# Substitutions in an antibody Fv against the kinetochore null protein 2 SANTA domain

The target was the SANTA domain of *Caenorhabditis elegans* kinetochore null protein 2.

Target sequence (residues unprefixed): IRLNLWSMKFNATSFKLEGFVRNEEGTMMQKVCSEFICRRFTSTLLFDVSGRFFDLVGQIDREYQQKMGMPSRIIDEFSNGIPENWAD

Starting Fv (heavy chain H:, light chain L:, each numbered sequentially): VH: EVQLVQSGAEVKKPGSSVKVSCKASGGTSRNAFISWVRQAPGQGLEWMGAIYPYDGTANYAQKFQGRVTITADESTSTAYMELSSLRSEDTAVYYCARGLRGFSALDYWGQGTLVTVSS VL: NFMLTQPHSVSESPGKTVTISCTRSSGSIGDEDVQWYQQRPGSAPTTVIYENDFRPSGVPDRFSGSIDSSSNSASLTISGLKTEDEADYYCQSYDSSANEMVFGGGTKLTVL

A model of the two together, with the target as the first chain:
Amino acid sequence: IRLNLWSMKFNATSFKLEGFVRNEEGTMMQKVCSEFICRRFTSTLLFDVSGRFFDLVGQIDREYQQKMGMPSRIIDEFSNGIPENWAD
Amino acid sequence: EVQLVQSGAEVKKPGSSVKVSCKASGGTSRNAFISWVRQAPGQGLEWMGAIYPYDGTANYAQKFQGRVTITADESTSTAYMELSSLRSEDTAVYYCARGLRGFSALDYWGQGTLVTVSS
Amino acid sequence: NFMLTQPHSVSESPGKTVTISCTRSSGSIGDEDVQWYQQRPGSAPTTVIYENDFRPSGVPDRFSGSIDSSSNSASLTISGLKTEDEADYYCQSYDSSANEMVFGGGTKLTVL
Repeated sequence: IRLNLWSMKFNATSFKLEGFVRNEEGTMMQKVCSEFICRRFTSTLLFDVSGRFFDLVGQIDREYQQKMGMPSRIIDEFSNGIPENWAD
Repeated sequence: EVQLVQSGAEVKKPGSSVKVSCKASGGTSRNAFISWVRQAPGQGLEWMGAIYPYDGTANYAQKFQGRVTITADESTSTAYMELSSLRSEDTAVYYCARGLRGFSALDYWGQGTLVTVSS
Repeated sequence: NFMLTQPHSVSESPGKTVTISCTRSSGSIGDEDVQWYQQRPGSAPTTVIYENDFRPSGVPDRFSGSIDSSSNSASLTISGLKTEDEADYYCQSYDSSANEMVFGGGTKLTVL
């Protein structure tokens, strides 16, 4: 699942991804939300507990993350994907 | 500050088309969706569709599918909404609005463009 | 597909508290976040609540939003009512099955 305009919602131990996915024809987009992420393969390739793969396209939705209270320092670290030390 | 400035009011005849522009300025989110929402006189808000200017992908409400075309020019930060086969019931104020979160929520609205359809 | 139902009008005196309801007809109100827009007469809408209960910068803290799963509804609460709060108020959510934004019918708030 290729997520455009992606964002994150954290809990104490994990996070969920949200973004917009094109249909097969590329003619429209659908909002898609993940379950909790349980595995990181690369900074842009994630796997949720329901067995779905997510490929992050482009940068994080910075303005949305800021309005939802994520500190700018953290947004900068996640801008291009999920760092290896994201739990820190 | 994000500002959305729309083109001026228009008077159209039935059967014609109208194209409304929406220029975004300010802010840091160059890839936010732009939605189009209309409001007939004395009526509520009605979502027409949205565009993701980054790649030009447009979503349309089923009610307007086939009559509305939403486009964007990323180089000028301008979105366009064209409504064809106009009828008197298309008389409304047409708003563009920037997505807080894609096309699921809005945070900044244009001033509105009155389109009057009369013979 | 679902609808959002709002009371057509509500009224209250200055300084008092009013609550405007927004009831979802099918599925759960909690499935998608609810936004609230204020539209003063002759003006474009402005966002007063996003994501159920968040206030944009510049919106007074006397505006608050909430979700009630038992009534399948969202609410906009305005305390310390001022005459400037006289406006139309719209709730809005996202319909994932239709892939469309859905607005409530709107509520006219009169401050007597």

All structures and binding effects described here were computed, not measured.

## Step 1: H:Y52Q, H:T57V, H:A58T and H:G102L

Predicted affinity increased with these substitutions, and they were carried forward. In CDR-H3, H:L102 packed against target F20, which glycine had only grazed. In CDR-H2, H:V57 kept threonine's packing on M28 and M29, H:T58 formed a backbone-to-backbone hydrogen bond with T27, and H:Q52 gave up most of tyrosine's contact with M29. Better coverage of this hydrophobic patch may have helped, although no single substitution could be credited.

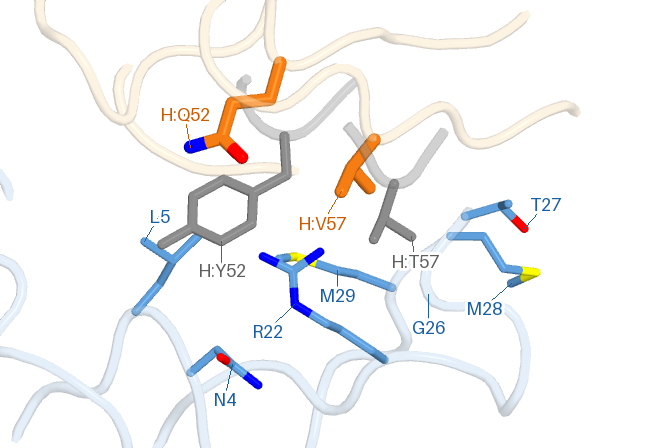
H:T57V and H:Y52Q near L5, M28 and M29, with old side chains gray, new ones orange and target residues blue. These views use one predicted model apiece and draw its polar contacts as dashes; the text follows the consensus of the predictions, so the two can differ.

## Step 2: H:R101M and H:F103W

This CDR-H3 pair was predicted to weaken binding relative to the best design so far. H:R101 had formed a salt bridge with D61 and hydrogen bonds with S7 and the L5 backbone, whereas uncharged methionine only packed against L5 and Y64. H:W103 added hydrogen bonds to E18 and Y64, but these apparently did not compensate.

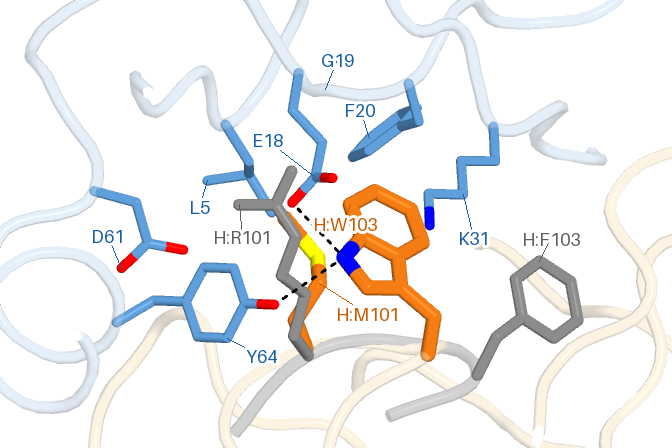
H:R101M and H:F103W among L5, E18, F20, D61 and Y64.

## Step 3: H:N31H, H:L100K and L:Y94A

Predicted affinity decreased sharply. The complex could not be modelled reliably, leaving the new contacts unknown. Previously, H:N31 had hydrogen-bonded to D61, H:L100 had rested against E63 and K67, and L:Y94 had engaged Q30 and K31. Placing lysine near K67 and removing the tyrosine ring were both plausible costs.

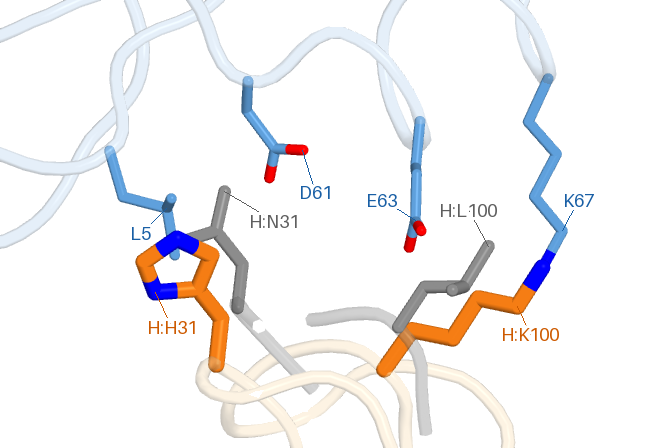
H:L100K and H:N31H with L5, D61, E63 and K67.

## Step 4: H:N31W, H:L100N, L:E32Y and L:Y50W

This set was predicted to be tolerated, without a gain, and was not kept. Framework residue L:W50 spread its packing from K67 to Y64 and M68. However, H:W31 lost the hydrogen bond to D61, H:N100 lost leucine's packing, and L:Y32 exchanged the K31 salt bridge for packing on K31 and C33. Gains and losses may have cancelled.

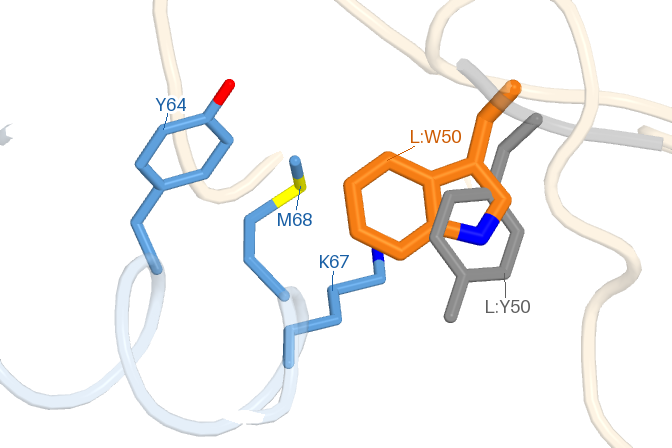
L:Y50W beside Y64, K67 and M68.

## Step 5: H:N59W, H:R101K and L:D33Y

Together, these were predicted to be damaging. H:K101 preserved arginine's polar links to L5, S7 and D61 but left F20, while H:W59 added packing on F20 and M29. L:Y33 replaced the K9 salt bridge with hydrogen bonds to K9 and E18. Elsewhere, H:L102 lost F20 and H:T58 lost its bond to T27, suggesting that the added bulk disturbed the fit.

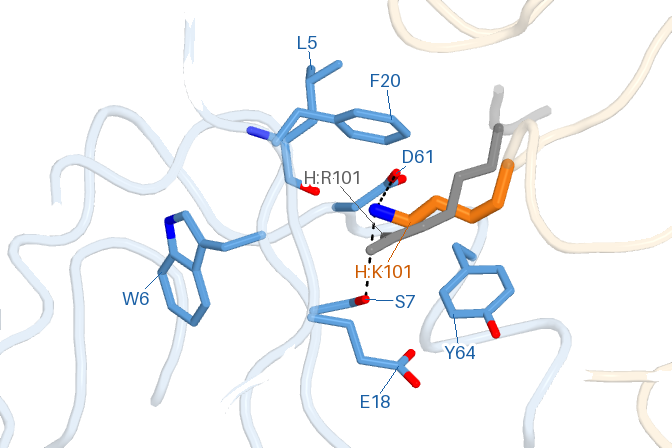
H:R101K among L5, S7, F20, D61 and Y64.

## Step 6: H:T58A, H:L102P and L:E32G

These substitutions were predicted to weaken binding greatly. No dependable bound structure emerged. The original residues had supplied the T27 backbone bond, packing on F20 and the K31 salt bridge, respectively. Because proline restricts backbone geometry, it may also have distorted CDR-H3.

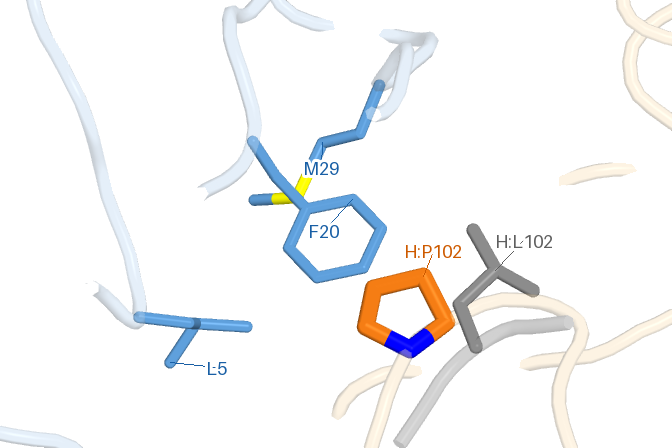
H:L102P with L5, F20 and M29.

## Step 7: H:T58S, H:N59S, H:R101S and L:N99S

A large decrease in predicted affinity followed, and the binder's placement became uncertain. H:T58, H:N59 and L:N99 had hydrogen-bonded to the target backbone at T27 and M29, while H:R101 had reached L5, S7 and D61. Serine is polar, but was probably too short to rebuild this network.

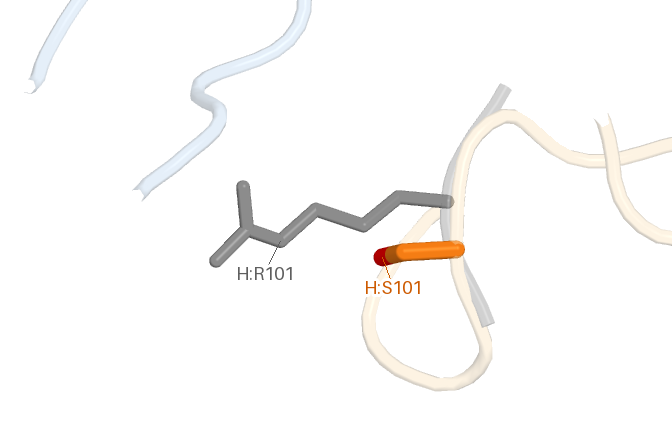
H:R101S, with the earlier binder superimposed on the new pose.

## Step 8: H:T58A, L:E32D, L:Y94S and L:S96N

Predicted affinity decreased. L:D32 lost the K31 salt bridge despite keeping its charge, suggesting that glutamate's extra reach mattered. L:S94 only brushed K31, although L:N96 gained packing there, and H:A58 retained the T27 backbone bond. H:R101 also lost its bonds to L5 and D61, so the cost may have extended beyond the substituted sites.

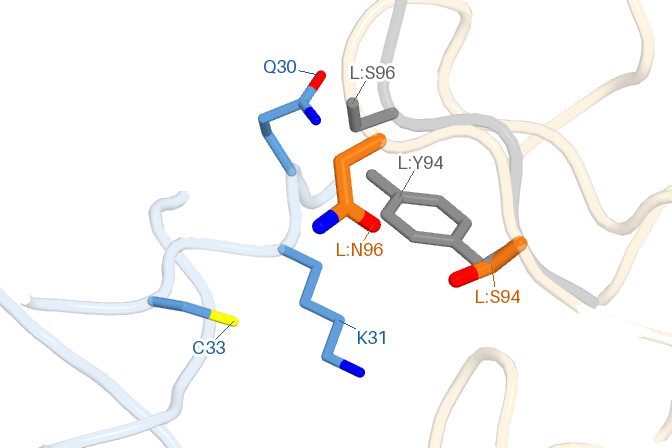
L:S96N and L:Y94S near Q30, K31 and C33.

## Step 9: H:Y54T, L:G30E and L:D31S

This combination was predicted to be slightly advantageous and became the best design so far. None of these CDR-H2 and CDR-L1 positions touched the target consistently, before or after. Elsewhere, L:F54 loosened from M68 and L:N99 lost a hydrogen bond to Q30, so the contacts did not explain the gain.

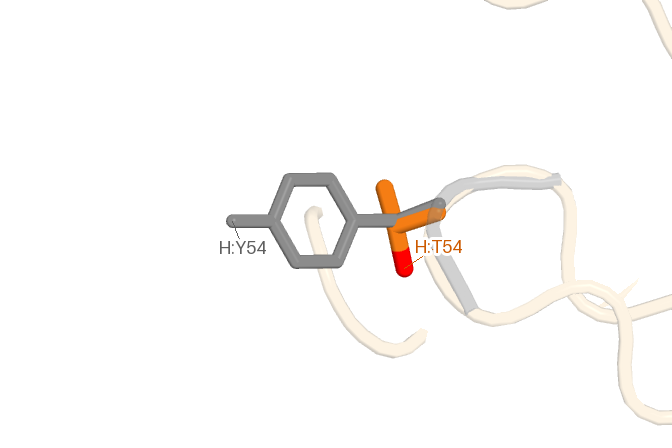
H:Y54T, with no target residue close enough to draw.

## Step 10: H:Q52R, H:T54Y, L:F54M and L:S96N

These changes were predicted to be severely damaging. There was no trustworthy model of the new contacts. Beforehand, L:S96 had bonded to Q30 through its backbone, and the other residues had made little or no contact. Arginine at H:52 might have been repelled by nearby R22, but the size of the loss remained unexplained.

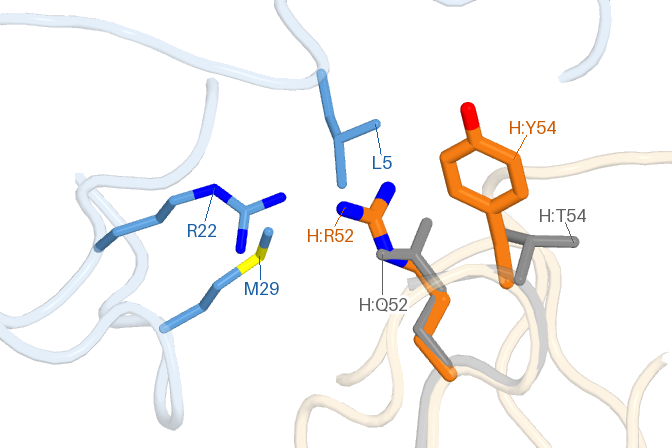
H:Q52R and H:T54Y with L5, R22 and M29.

## Step 11: H:D55K, H:V57M, H:N59F and L:Y50H

Predicted affinity decreased steeply, and the binder could not be placed with confidence. H:D55 had formed a salt bridge with R22, so lysine probably turned attraction into repulsion. Larger residues at H:57 and H:59 may have crowded M28 and M29, while L:Y50H put contacts with K67 and M68 at risk.

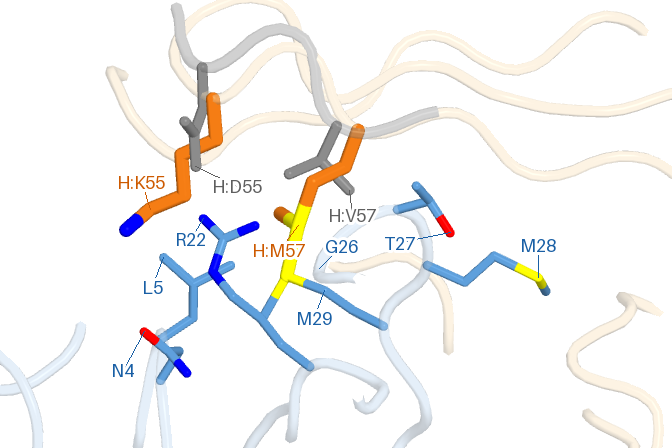
H:V57M and H:D55K with R22, M28 and M29.

## Step 12: L:E30G and L:S31D

These reversions left predicted affinity essentially unchanged and were not adopted. Neither position held a stable target contact in either form. Since this variant retained only H:Y54T from step 9, it hinted that the light-chain pair had contributed little to that small gain.

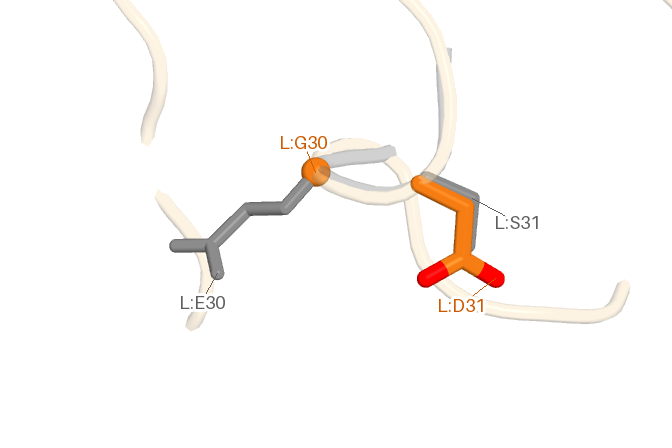
L:E30G and L:S31D, with no target residue close enough to draw.

## Step 13: H:A32S and H:T58A

The pair was predicted to weaken binding. Position H:32 stayed clear of the target, while H:A58 lost the T27 backbone bond. Hydrogen bonds from H:N31 to D61 and from H:R101 to the L5 and E18 backbones also disappeared. Alanine had kept the T27 bond in step 8, so any benefit of threonine was probably indirect, perhaps through loop shape.

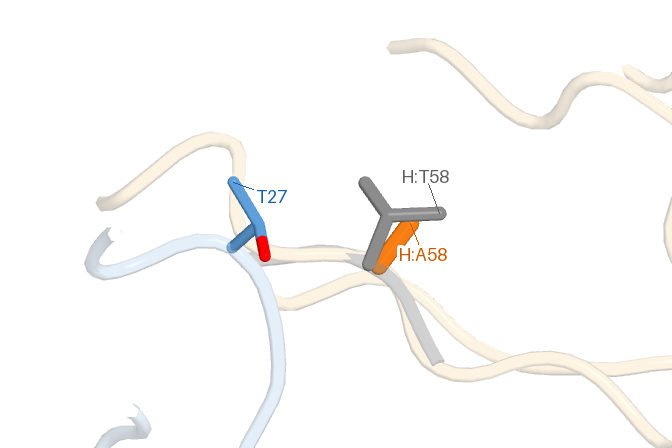
H:T58A beside T27.

## Step 14: H:A32S, H:Q52R, H:T58A and L:E32S

Here predicted affinity decreased slightly. H:R52 packed on M29 but sat near the like-charged R22, and L:S32 lost the K31 salt bridge. H:A58 kept the T27 bond, and H:S32 made no lasting contact. New packing on M29, also from H:F33 and H:L102, may have softened the losses. Evidently H:Q52R did not always bring the severe predicted penalty of step 10.

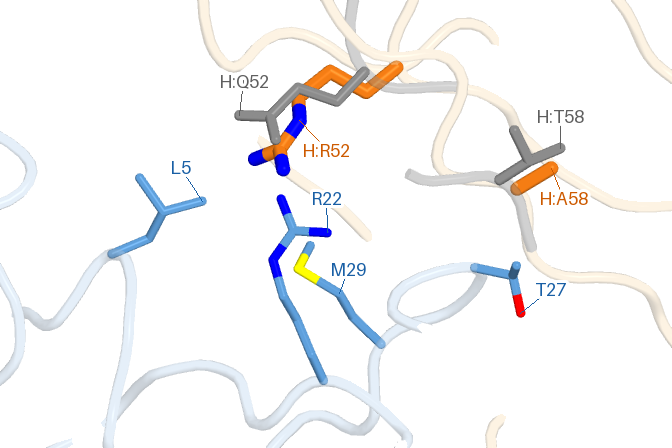
H:Q52R and H:T58A near L5, R22, T27 and M29.

## Step 15: H:S104G and L:N52D

The pair was predicted to strengthen binding and was carried forward. Neither position contacted the target steadily, before or after. L:F54 regained its packing on M68, but H:R101, H:F103 and L:Y94 lost interactions, so the contacts offered no clear explanation. Glycine may have relaxed CDR-H3, or aspartate may have complemented the target's lysines from a distance.

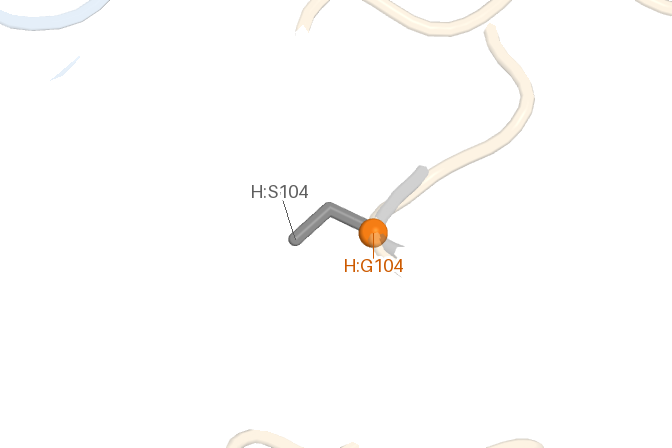
H:S104G, with no target residue close enough to draw.

## Step 16: H:R30S, L:E32G and L:F54K

These substitutions were predicted to be damaging. L:G32 lost the K31 salt bridge, and L:K54 only skimmed M68, where phenylalanine had offered a hydrophobic face. L:E51 also lost its salt bridge with K9. Position H:30 had no persistent contact, making the light-chain losses the likelier cause.

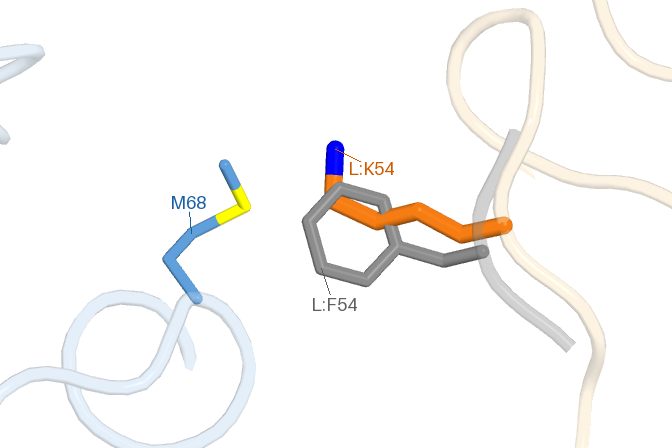
L:F54K beside M68.

## The final design and what the target wants

The best design overall came from step 15, with predicted affinity far above that of the start. It carried H:Y52Q, H:Y54T, H:T57V, H:A58T, H:G102L, H:S104G, L:G30E, L:D31S and L:N52D, and its interface was modelled with confidence.

Final sequence: VH: EVQLVQSGAEVKKPGSSVKVSCKASGGTSRNAFISWVRQAPGQGLEWMGAIQPTDGVTNYAQKFQGRVTITADESTSTAYMELSSLRSEDTAVYYCARGLRLFGALDYWGQGTLVTVSS VL: NFMLTQPHSVSESPGKTVTISCTRSSGSIESEDVQWYQQRPGSAPTTVIYEDDFRPSGVPDRFSGSIDSSSNSASLTISGLKTEDEADYYCQSYDSSANEMVFGGGTKLTVL

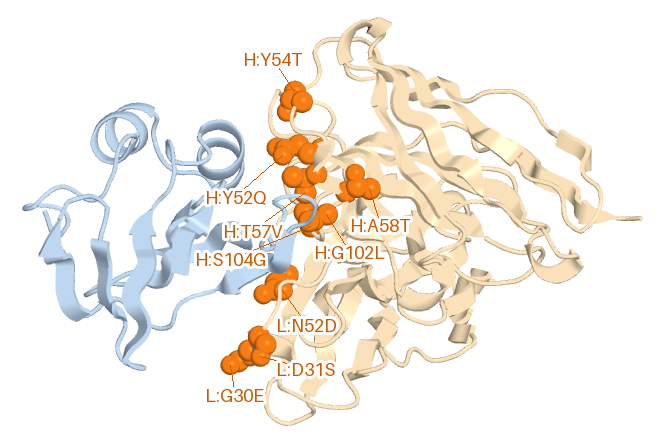
The final complex, with the target pale blue, the binder pale orange and side chains that differ from the start as orange spheres.

Because substitutions came in groups, preferences at single positions remained inferences. The predictions favored arginine at H:101, which paired with E18 and D61, hydrogen-bonded to L5 and S7, and packed on F20 and Y64. They favored acidic residues opposite the target's positive charges: H:D55 at R22, H:D107 at K67, L:E32 at K31, and L:D33 and L:E51 at K9.

Aliphatic or aromatic side chains suited the packing sites, with H:V57 on M28 and M29, H:L102 on F20, L:F54 on M68 and L:Y94 on K31. H:T58, H:N59 and L:N99 held the target backbone at T27 and M29. The predictions disfavored combinations that replaced H:R101, H:T58 or H:N59, shortened L:E32 or L:Y94, put proline at H:102, or brought positive charge near R22.